Nanobody design against tubulin polymerization-promoting protein family member 3

Our target is tubulin polymerization-promoting protein family member 3, from Euteleosteomorpha.

Target sequence: MAESGHREQLLASFQRFAVHGDAKASGRELNGKNWAKLCKDCRVADGKAVTATEVDIVFSKVKQKASRVLTFEEFQRALEELAPKRFKGQSKEEALESMSQLVEGQEPTNAGVTVRPPPDLLQTSSRPPPPSPPLDLL

Starting nanobody, numbered sequentially along the chain: QVQLQESGGGLVQAGGSLRLSCAGSGRTISKYIMAWFRQAPGKEREFVSSISESGRYTVYRDSVKGRFTIARDNAANAVYLQMNSLKPEDTAVYYCAAYSYHDPDEYWGQGTQVTVSS

The two are predicted to dock like this:
């Protein structure tokens, strides 16, 4: 199994959320609003083991003090912080892997829009998804 | 150091298609995330699309998803943007960019003009 493939897929999810709703975003930094949305959409925040409050606290903990955004490295540290809370009874390595699997391949949802898939015909709405789902890196 | 050169821009009618190319030189682009940005007159530069180092994962801004397709050919040291169903609001200078999380510098091309008229 290729380690670079998992890193690329996680980075793609980070960037999809980083550019969500912000035409000026470069995809290199994730603001607090989109961090919270990532945690909700990916079910990192499940309302039980990890709450929205804990998501906000971790954001403040891992970011640079004067910053309002996370770098990808800080985002990874935030997931490391939340993983043992989200996946109790697993080793640190197992919990982080489970956490990464929640986030890999995800796209931001369009809140308030009904559950119609995007108009992207490559979405494979007629068959199983291919290796190129709508959740592509960069 | 990577040098990037865009080509393939031009004037096209609404509903038409163009294919942009971005040729890398000086160094292989294979270790970089490659992206397209665009800038319309009087507006700030905005993200259009990106593709991972391996080419396996792509990202699109919502307004171009389903119409634009980014691809790379690392053996040819090139990145492409296929633009279909073009609209007047796609009119802009399109820039190719390369970056990574291992190299603090970003590399940019000089841009290619795309003009969509109706």
């Amino acid at each position: 199994m290729a380690e670079s493939g998992h890193r690329e897929q996680l980075l793609a999810s980070f960037q999809r959320f980083a550019v969500h709703g912000d035409a000026k975003a470069s995809g290199r930094e994730l603001n607090g609003k989109n961090w919270a949305k990532l945690c909700k959409d990916c079910r990192v925040a499940d309302g039980k083991a990890v709450t929205a409050t804990e998501v906000d606290i971790v954001f403040s903990k891992v970011k640079q003090k004067a910053s309002r955004v996370l770098t990808f490295e800080e985002f990874q540290r935030a997931l490391e912080e939340l993983a043992p809370k989200r996946f109790k009874g697993q080793s640190k390595e197992e919990a982080l892997e489970s956490m990464s699997q929640l986030v890999e391949g995800q796209e931001p949802t369009n809140a308030g829009v009904t559950v119609r898939p995007p108009p992207d015909l490559l979405q494979t709405s007629s068959r199983p998804p291919p290796p190129s789902p709508p959740l592509d890196l960069l | 150091q990577v040098q990037l050169q865009e080509s393939g821009g031009g004037l096209v009618q609404a509903g038409g298609s163009l294919r942009l190319s971005c040729a890398g030189s000086g160094r292989t682009i294979s270790k970089y995330i490659m992206a397209w940005f665009r800038q319309a007159p009087g507006k700030e530069r905005e993200f259009v699309s990106s593709i991972s180092e391996s080419g396996r994962y792509t990202v699109y801004r919502d307004s171009v998803k389903g119409r634009f397709t980014i691809a790379r050919d690392n053996a040819a040291n090139a990145v492409y943007l296929q633009m279909n169903s073009l609209k007047p609001e796609d009119t802009a200078v399109y820039y190719c960019a390369a970056y990574s999380y291992h190299d603090p510098d970003e590399y940019w091309g000089q841009g290619t003009q795309v003009t969509v008229s109706s």

Every structure here is modelled, so each effect on binding is a prediction and not a measurement.

The first design changes the nanobody's serine 50 to tyrosine, threonine 58 to valine and valine 59 to tyrosine, all in CDR2. It scores far below the starting design, which remains the incumbent. Originally, Thr58 makes a backbone hydrogen bond to the target's Arg16, Val59 rests against that arginine, and Ser50 has no steady partner. The variant finds no reliable pose, perhaps because two new rings crowd the interface.

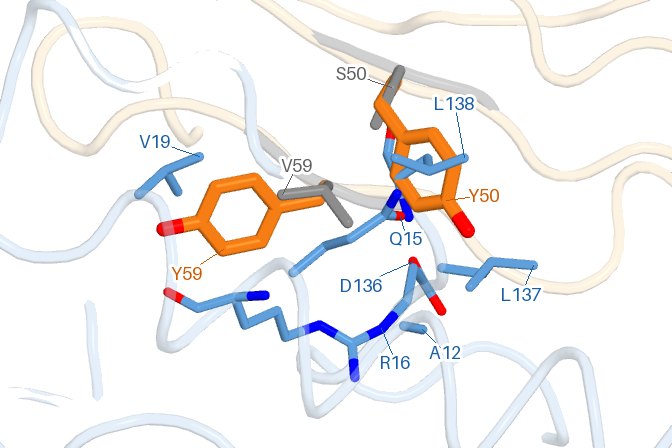
Valine 59 to tyrosine and serine 50 to tyrosine, overlaid on the earlier pose near target Ala12, Gln15 and Arg16, with old side chains gray, new ones orange and target residues blue. The close-ups each come from a single predicted structure, whose polar contacts are dashed; the description keeps to bonds found in a majority of the models.

Next, still in CDR2, we take serine 54 to arginine and tyrosine 57 to serine. The predicted effect is strongly negative. Ser54 hydrogen-bonds to the target's Glu8, while Tyr57 lies along the target helix at Glu8, Gln9 and Ala12. Arginine might seem a natural partner for glutamate, but this pair replaces short hydrogen-bonding and broad packing groups at once, and no dependable pose emerges.

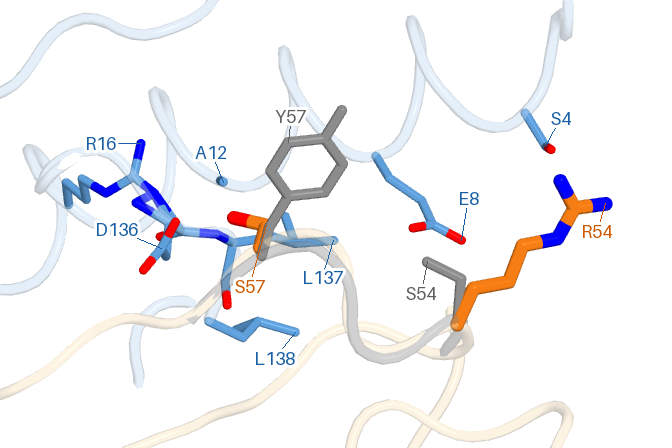
Tyrosine 57 to serine and serine 54 to arginine, overlaid on the earlier pose near target Glu8, Ala12 and Arg16.

In CDR3, tyrosine 101 to phenylalanine ranks higher and becomes the incumbent. The ring keeps its contacts with the target's Leu11 and Phe72 and adds Arg28. Only a hydroxyl has gone, suggesting that this greasy patch prefers a wholly nonpolar ring.

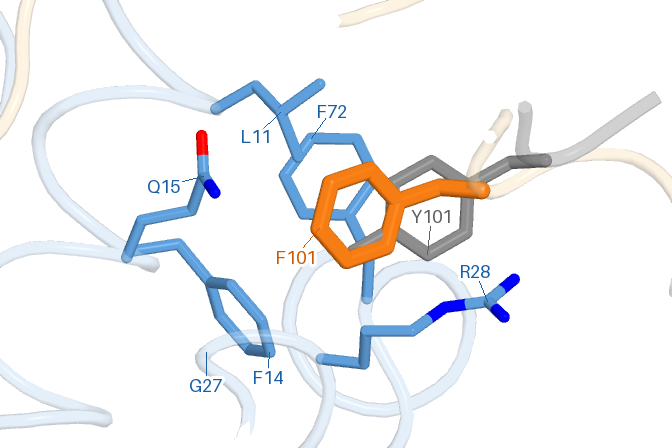
Tyrosine 101 to phenylalanine, with target Leu11, Phe14, Arg28 and Phe72.

At the same position, phenylalanine 101 to asparagine is predicted to diminish binding sharply. Asparagine still reaches the target's Leu11 and Phe72, but loses Arg28, and the nanobody shifts. A small polar amide is probably poor cover for a hydrophobic surface.

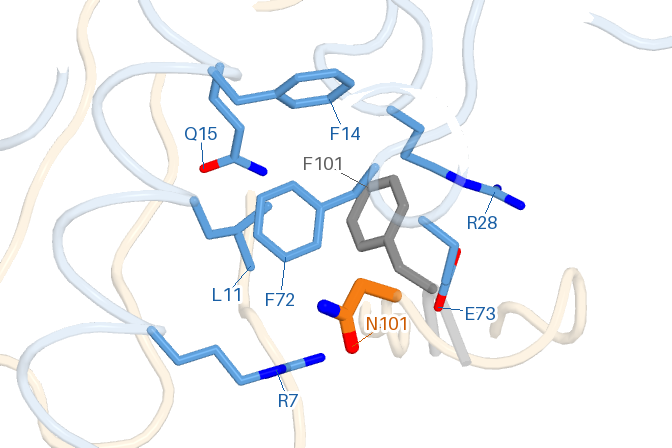
Phenylalanine 101 to asparagine, with target Leu11, Arg28 and Phe72.

Serine 50 to aspartate, together with phenylalanine 101 to tyrosine, ranks much lower than the incumbent. In the incumbent, Ser50 now hydrogen-bonds to the target's Gln15. This design puts a charge there and restores the less favored hydroxyl at 101. Either may contribute to the lack of a credible pose.

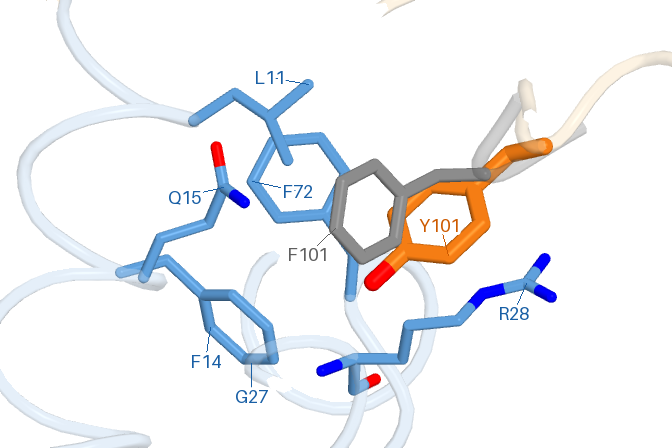
Phenylalanine 101 to tyrosine, overlaid on the earlier pose near target Leu11, Gln15 and Phe72.

Now we pair serine 50 to glutamine with glutamate 106 to valine, in CDR3. The design scores far below the incumbent. Valine cannot maintain Glu106's salt bridge with the target's Arg28, and glutamine may be too long to copy serine's bond to Gln15. With no settled pose, we cannot separate the two.

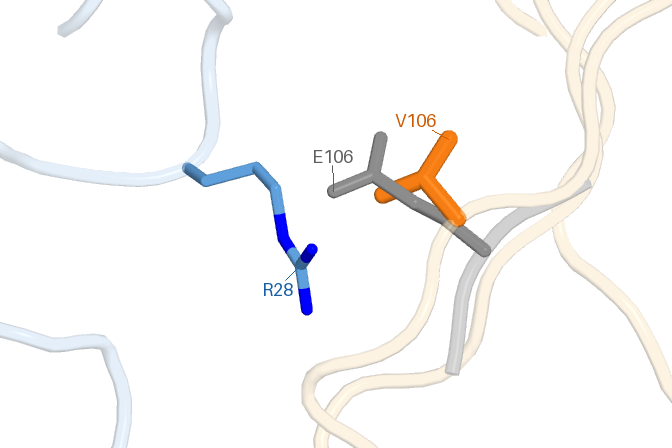
Glutamate 106 to valine, overlaid on the earlier pose beside target Arg28.

In CDR1, isoleucine 33 to threonine has a large negative predicted effect. Ile33 sits against the target's Leu11, and with the smaller, more polar threonine the complex cannot be placed reliably. That hydrophobic contact appears to matter.

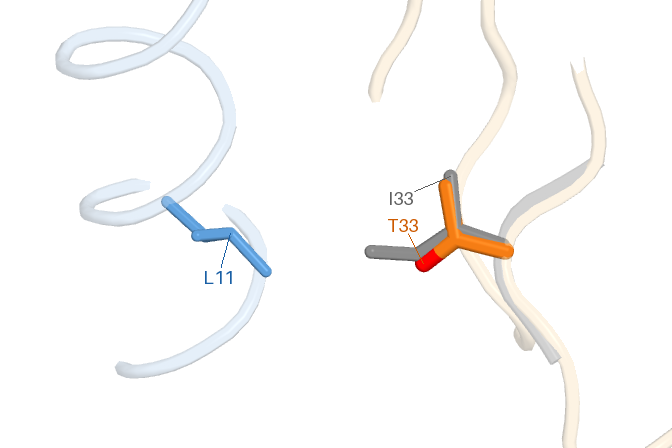
Isoleucine 33 to threonine, overlaid on the earlier pose beside target Leu11.

The next design combines glutamate 53 to isoleucine in CDR2 with serine 100 to alanine and phenylalanine 101 to leucine in CDR3. It ranks far lower. The incumbent's Glu53 lies near the target's like-charged Glu8 but also bridges to Arg7, and Ser100 makes a backbone hydrogen bond to Arg28. Losing the bridge and the ring at 101 could both hurt, though the pose is too uncertain to say.

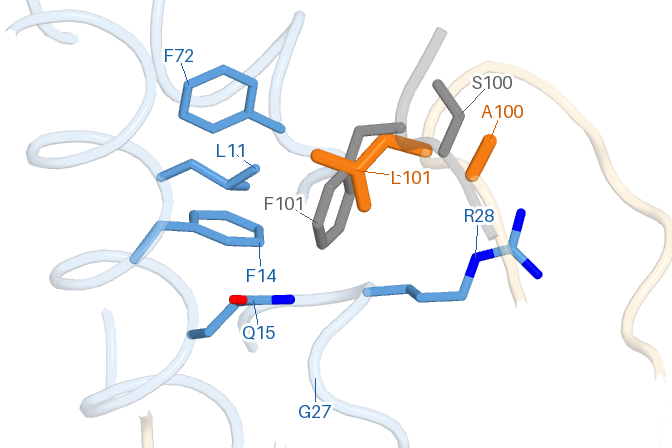
Phenylalanine 101 to leucine and serine 100 to alanine, with target Leu11, Arg28 and Phe72.

Isoleucine 33 to tryptophan, with tyrosine 57 to glutamate, is predicted to boost binding, and both substitutions carry forward. In a shifted pose, Trp33 extends beyond the target's Leu11 to Glu8 and Ala12. Glu57 keeps tyrosine's contacts with Glu8 and Gln9, adds Ala12 and forms a salt bridge with Arg16. Broader packing and complementary charge are both plausible contributors.

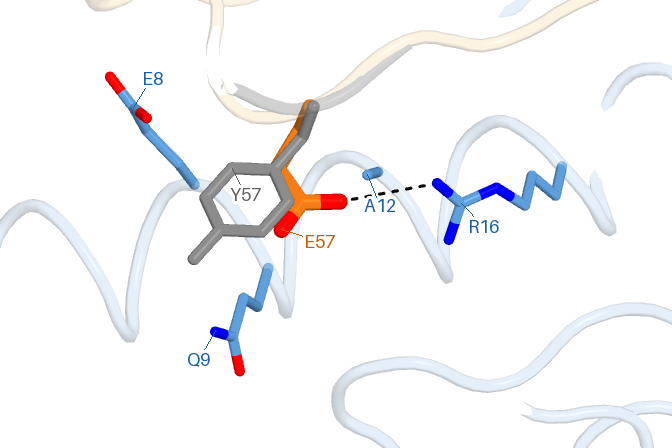
Tyrosine 57 to glutamate, with the old binder overlaid on the new pose near target Glu8, Gln9, Ala12 and Arg16.

Valine 59 to isoleucine scores about level with the incumbent, so valine stays. Both touch the target's Ala12 and Arg16, and isoleucine also reaches Gln15 as the pose moves. An extra contact need not bring a predicted gain.

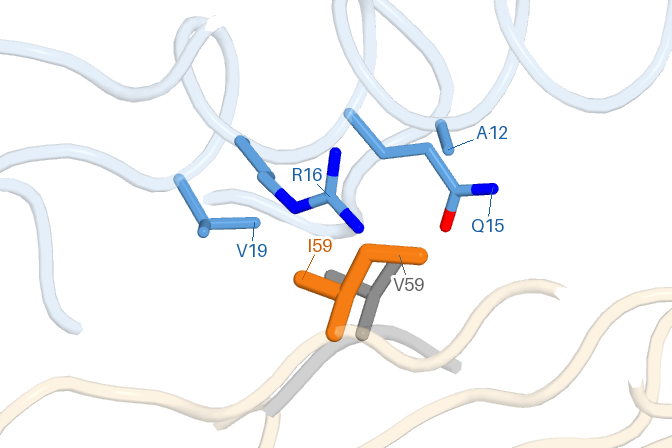
Valine 59 to isoleucine, with target Ala12, Gln15 and Arg16.

Three CDR2 substitutions come next: serine 50 to threonine, serine 52 to tyrosine and glycine 55 to methionine. Their predicted effect is heavily negative. Ser50 and Ser52 hydrogen-bond to the target's Gln15 and Glu8 respectively, while Gly55 has no regular partner. All three grow, and no convincing pose remains, perhaps because the loop has little room to spare.

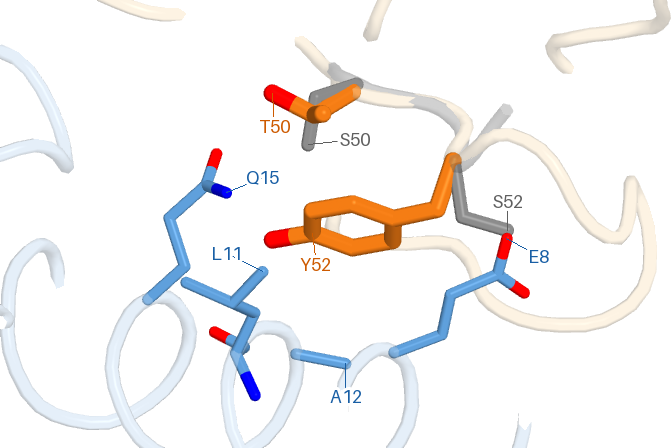
Serine 52 to tyrosine and serine 50 to threonine, overlaid on the earlier pose near target Glu8 and Gln15.

Valine 59 to asparagine scores well below the incumbent, a large drop. Asparagine gains hydrogen bonds to the target's Gln15, Arg16 and the backbone of Ala12. But the pose shifts, and the nanobody's Glu57 loses its salt bridge with Arg16. The new bonds apparently cannot repay the loss of that bridge and of a nonpolar side chain.

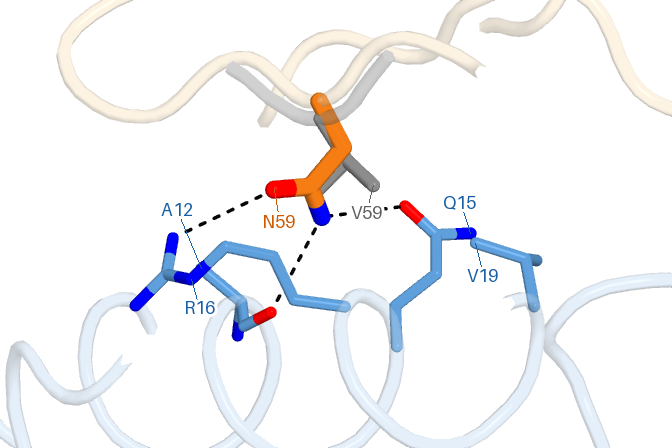
Valine 59 to asparagine, with target Ala12, Gln15 and Arg16.

Back in CDR3, we change tyrosine 99 to phenylalanine, histidine 102 to threonine and aspartate 103 to leucine. This design ranks higher and takes over as the incumbent. The pose adjusts, and Phe99 stays against the target's Arg28 while giving up tyrosine's hydrogen bond to Gln15. Thr102 only grazes Arg7, Phe72 and Glu73, where histidine leaned on Arg7. Leu103 makes a backbone hydrogen bond to Arg28, which aspartate merely brushed. The loop may sit better around that arginine, but we cannot credit any one substitution.

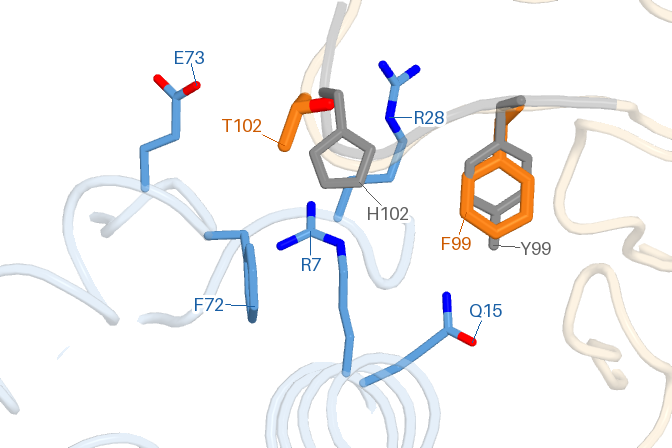
Tyrosine 99 to phenylalanine and histidine 102 to threonine, with target Arg7, Gln15, Arg28 and Phe72.

Glutamate 53 to leucine, phenylalanine 101 to leucine and threonine 102 to phenylalanine are together predicted to diminish binding greatly. Leu53 removes a like charge beside the target's Glu8, and Phe102 settles against Arg7. However, Phe101 had been touching the target's Leu11, Phe14, Gln15, Arg28 and Phe72, and in the shifted pose leucine keeps only Leu11. That lost packing is a likely cause, though not an isolated one.

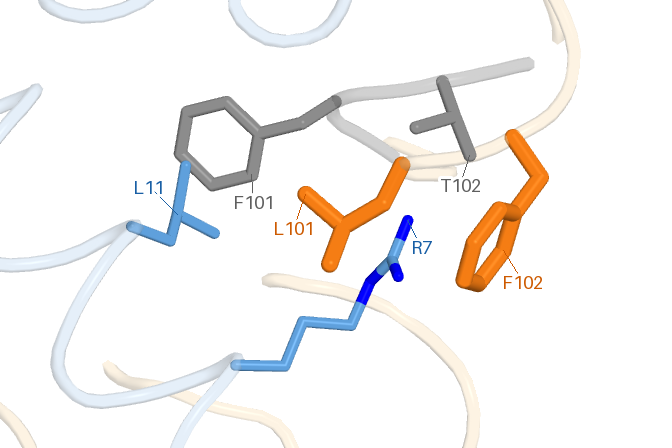
Phenylalanine 101 to leucine and threonine 102 to phenylalanine, with the old binder overlaid on the new pose near target Arg7 and Leu11.

With tryptophan 33 to aspartate and glutamate 57 to tyrosine, the design ranks far lower. No trustworthy pose is found. Aspartate replaces a broad ring with a negative charge near the target's Leu11 and Glu8, and tyrosine cannot form the salt bridge with Arg16.

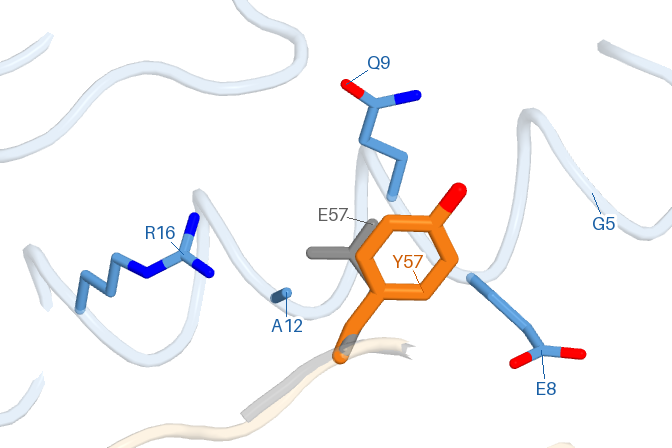
Glutamate 57 to tyrosine, overlaid on the earlier pose near target Glu8, Ala12 and Arg16.

Glutamate 57 to tyrosine on its own scores below the incumbent. Tyrosine still touches the target's Glu8 and Gln9, but loses Ala12 and the bridge to Arg16. So glutamate earns its place, and this milder drop suggests that Asp33 added a cost of its own to the previous design.

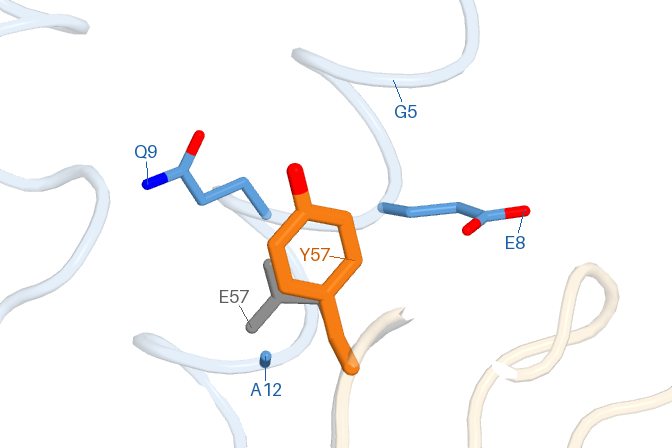
Glutamate 57 to tyrosine, with the old binder overlaid on the new pose near target Glu8, Gln9 and Ala12.

For threonine 58 to glutamine, phenylalanine 99 to tryptophan and threonine 102 to glutamate, the predicted effect is negative. Gln58 keeps the backbone bond to the target's Arg16, Trp99 stays on Arg28, and Glu102 gains a salt bridge with Arg7. As the pose moves, the nanobody's Trp33 picks up the target's Gln15 and its framework Phe47 loses it. These contacts do not readily explain the decline.

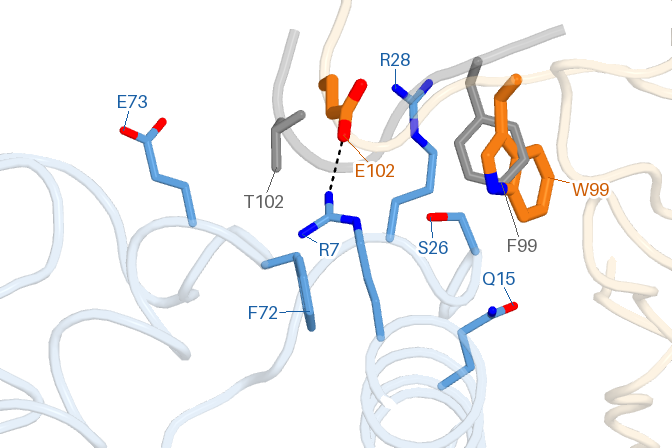
Phenylalanine 99 to tryptophan and threonine 102 to glutamate, with target Arg7, Gln15 and Arg28.

The best design overall is therefore the incumbent carrying Trp33, Glu57, Phe99, Phe101, Thr102 and Leu103. It ranks far higher than the start, with a confidently predicted interface.

Final sequence: QVQLQESGGGLVQAGGSLRLSCAGSGRTISKYWMAWFRQAPGKEREFVSSISESGRETVYRDSVKGRFTIARDNAANAVYLQMNSLKPEDTAVYYCAAFSFTLPDEYWGQGTQVTVSS

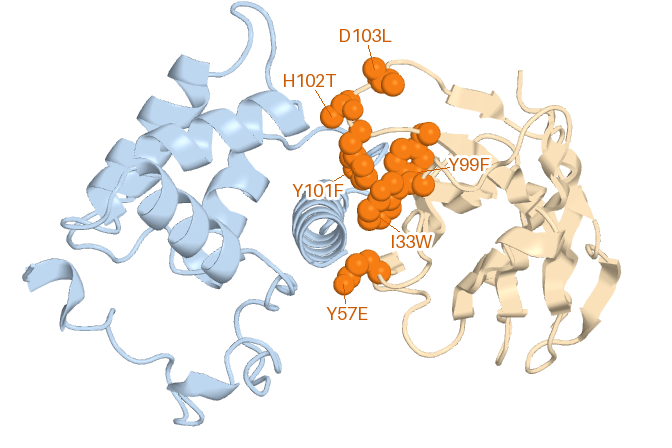
The whole final complex, with the target pale blue, the nanobody pale orange and side chains that differ from the start as orange spheres.

What does this target want? The predictions favor hydrophobic bulk around its Leu11: phenylalanine at nanobody position 101, reaching Phe14 and Phe72, and a large side chain such as tryptophan at 33. They favor glutamate at 57 facing the target's Arg16, with valine or isoleucine at 59. The best design also holds the target's Arg28 with Phe99, Glu106 and backbone bonds from 100 and 103, and keeps serines at 50, 52 and 54 for the target's Gln15 and Glu8, although these positions were only varied in combination.

The predictions argue against small polar residues at nanobody positions 33, 59 and 101 and, less directly, against enlarging the CDR2 serines. They also suggest that a new hydrogen bond or salt bridge is not enough when the surrounding fit is disturbed.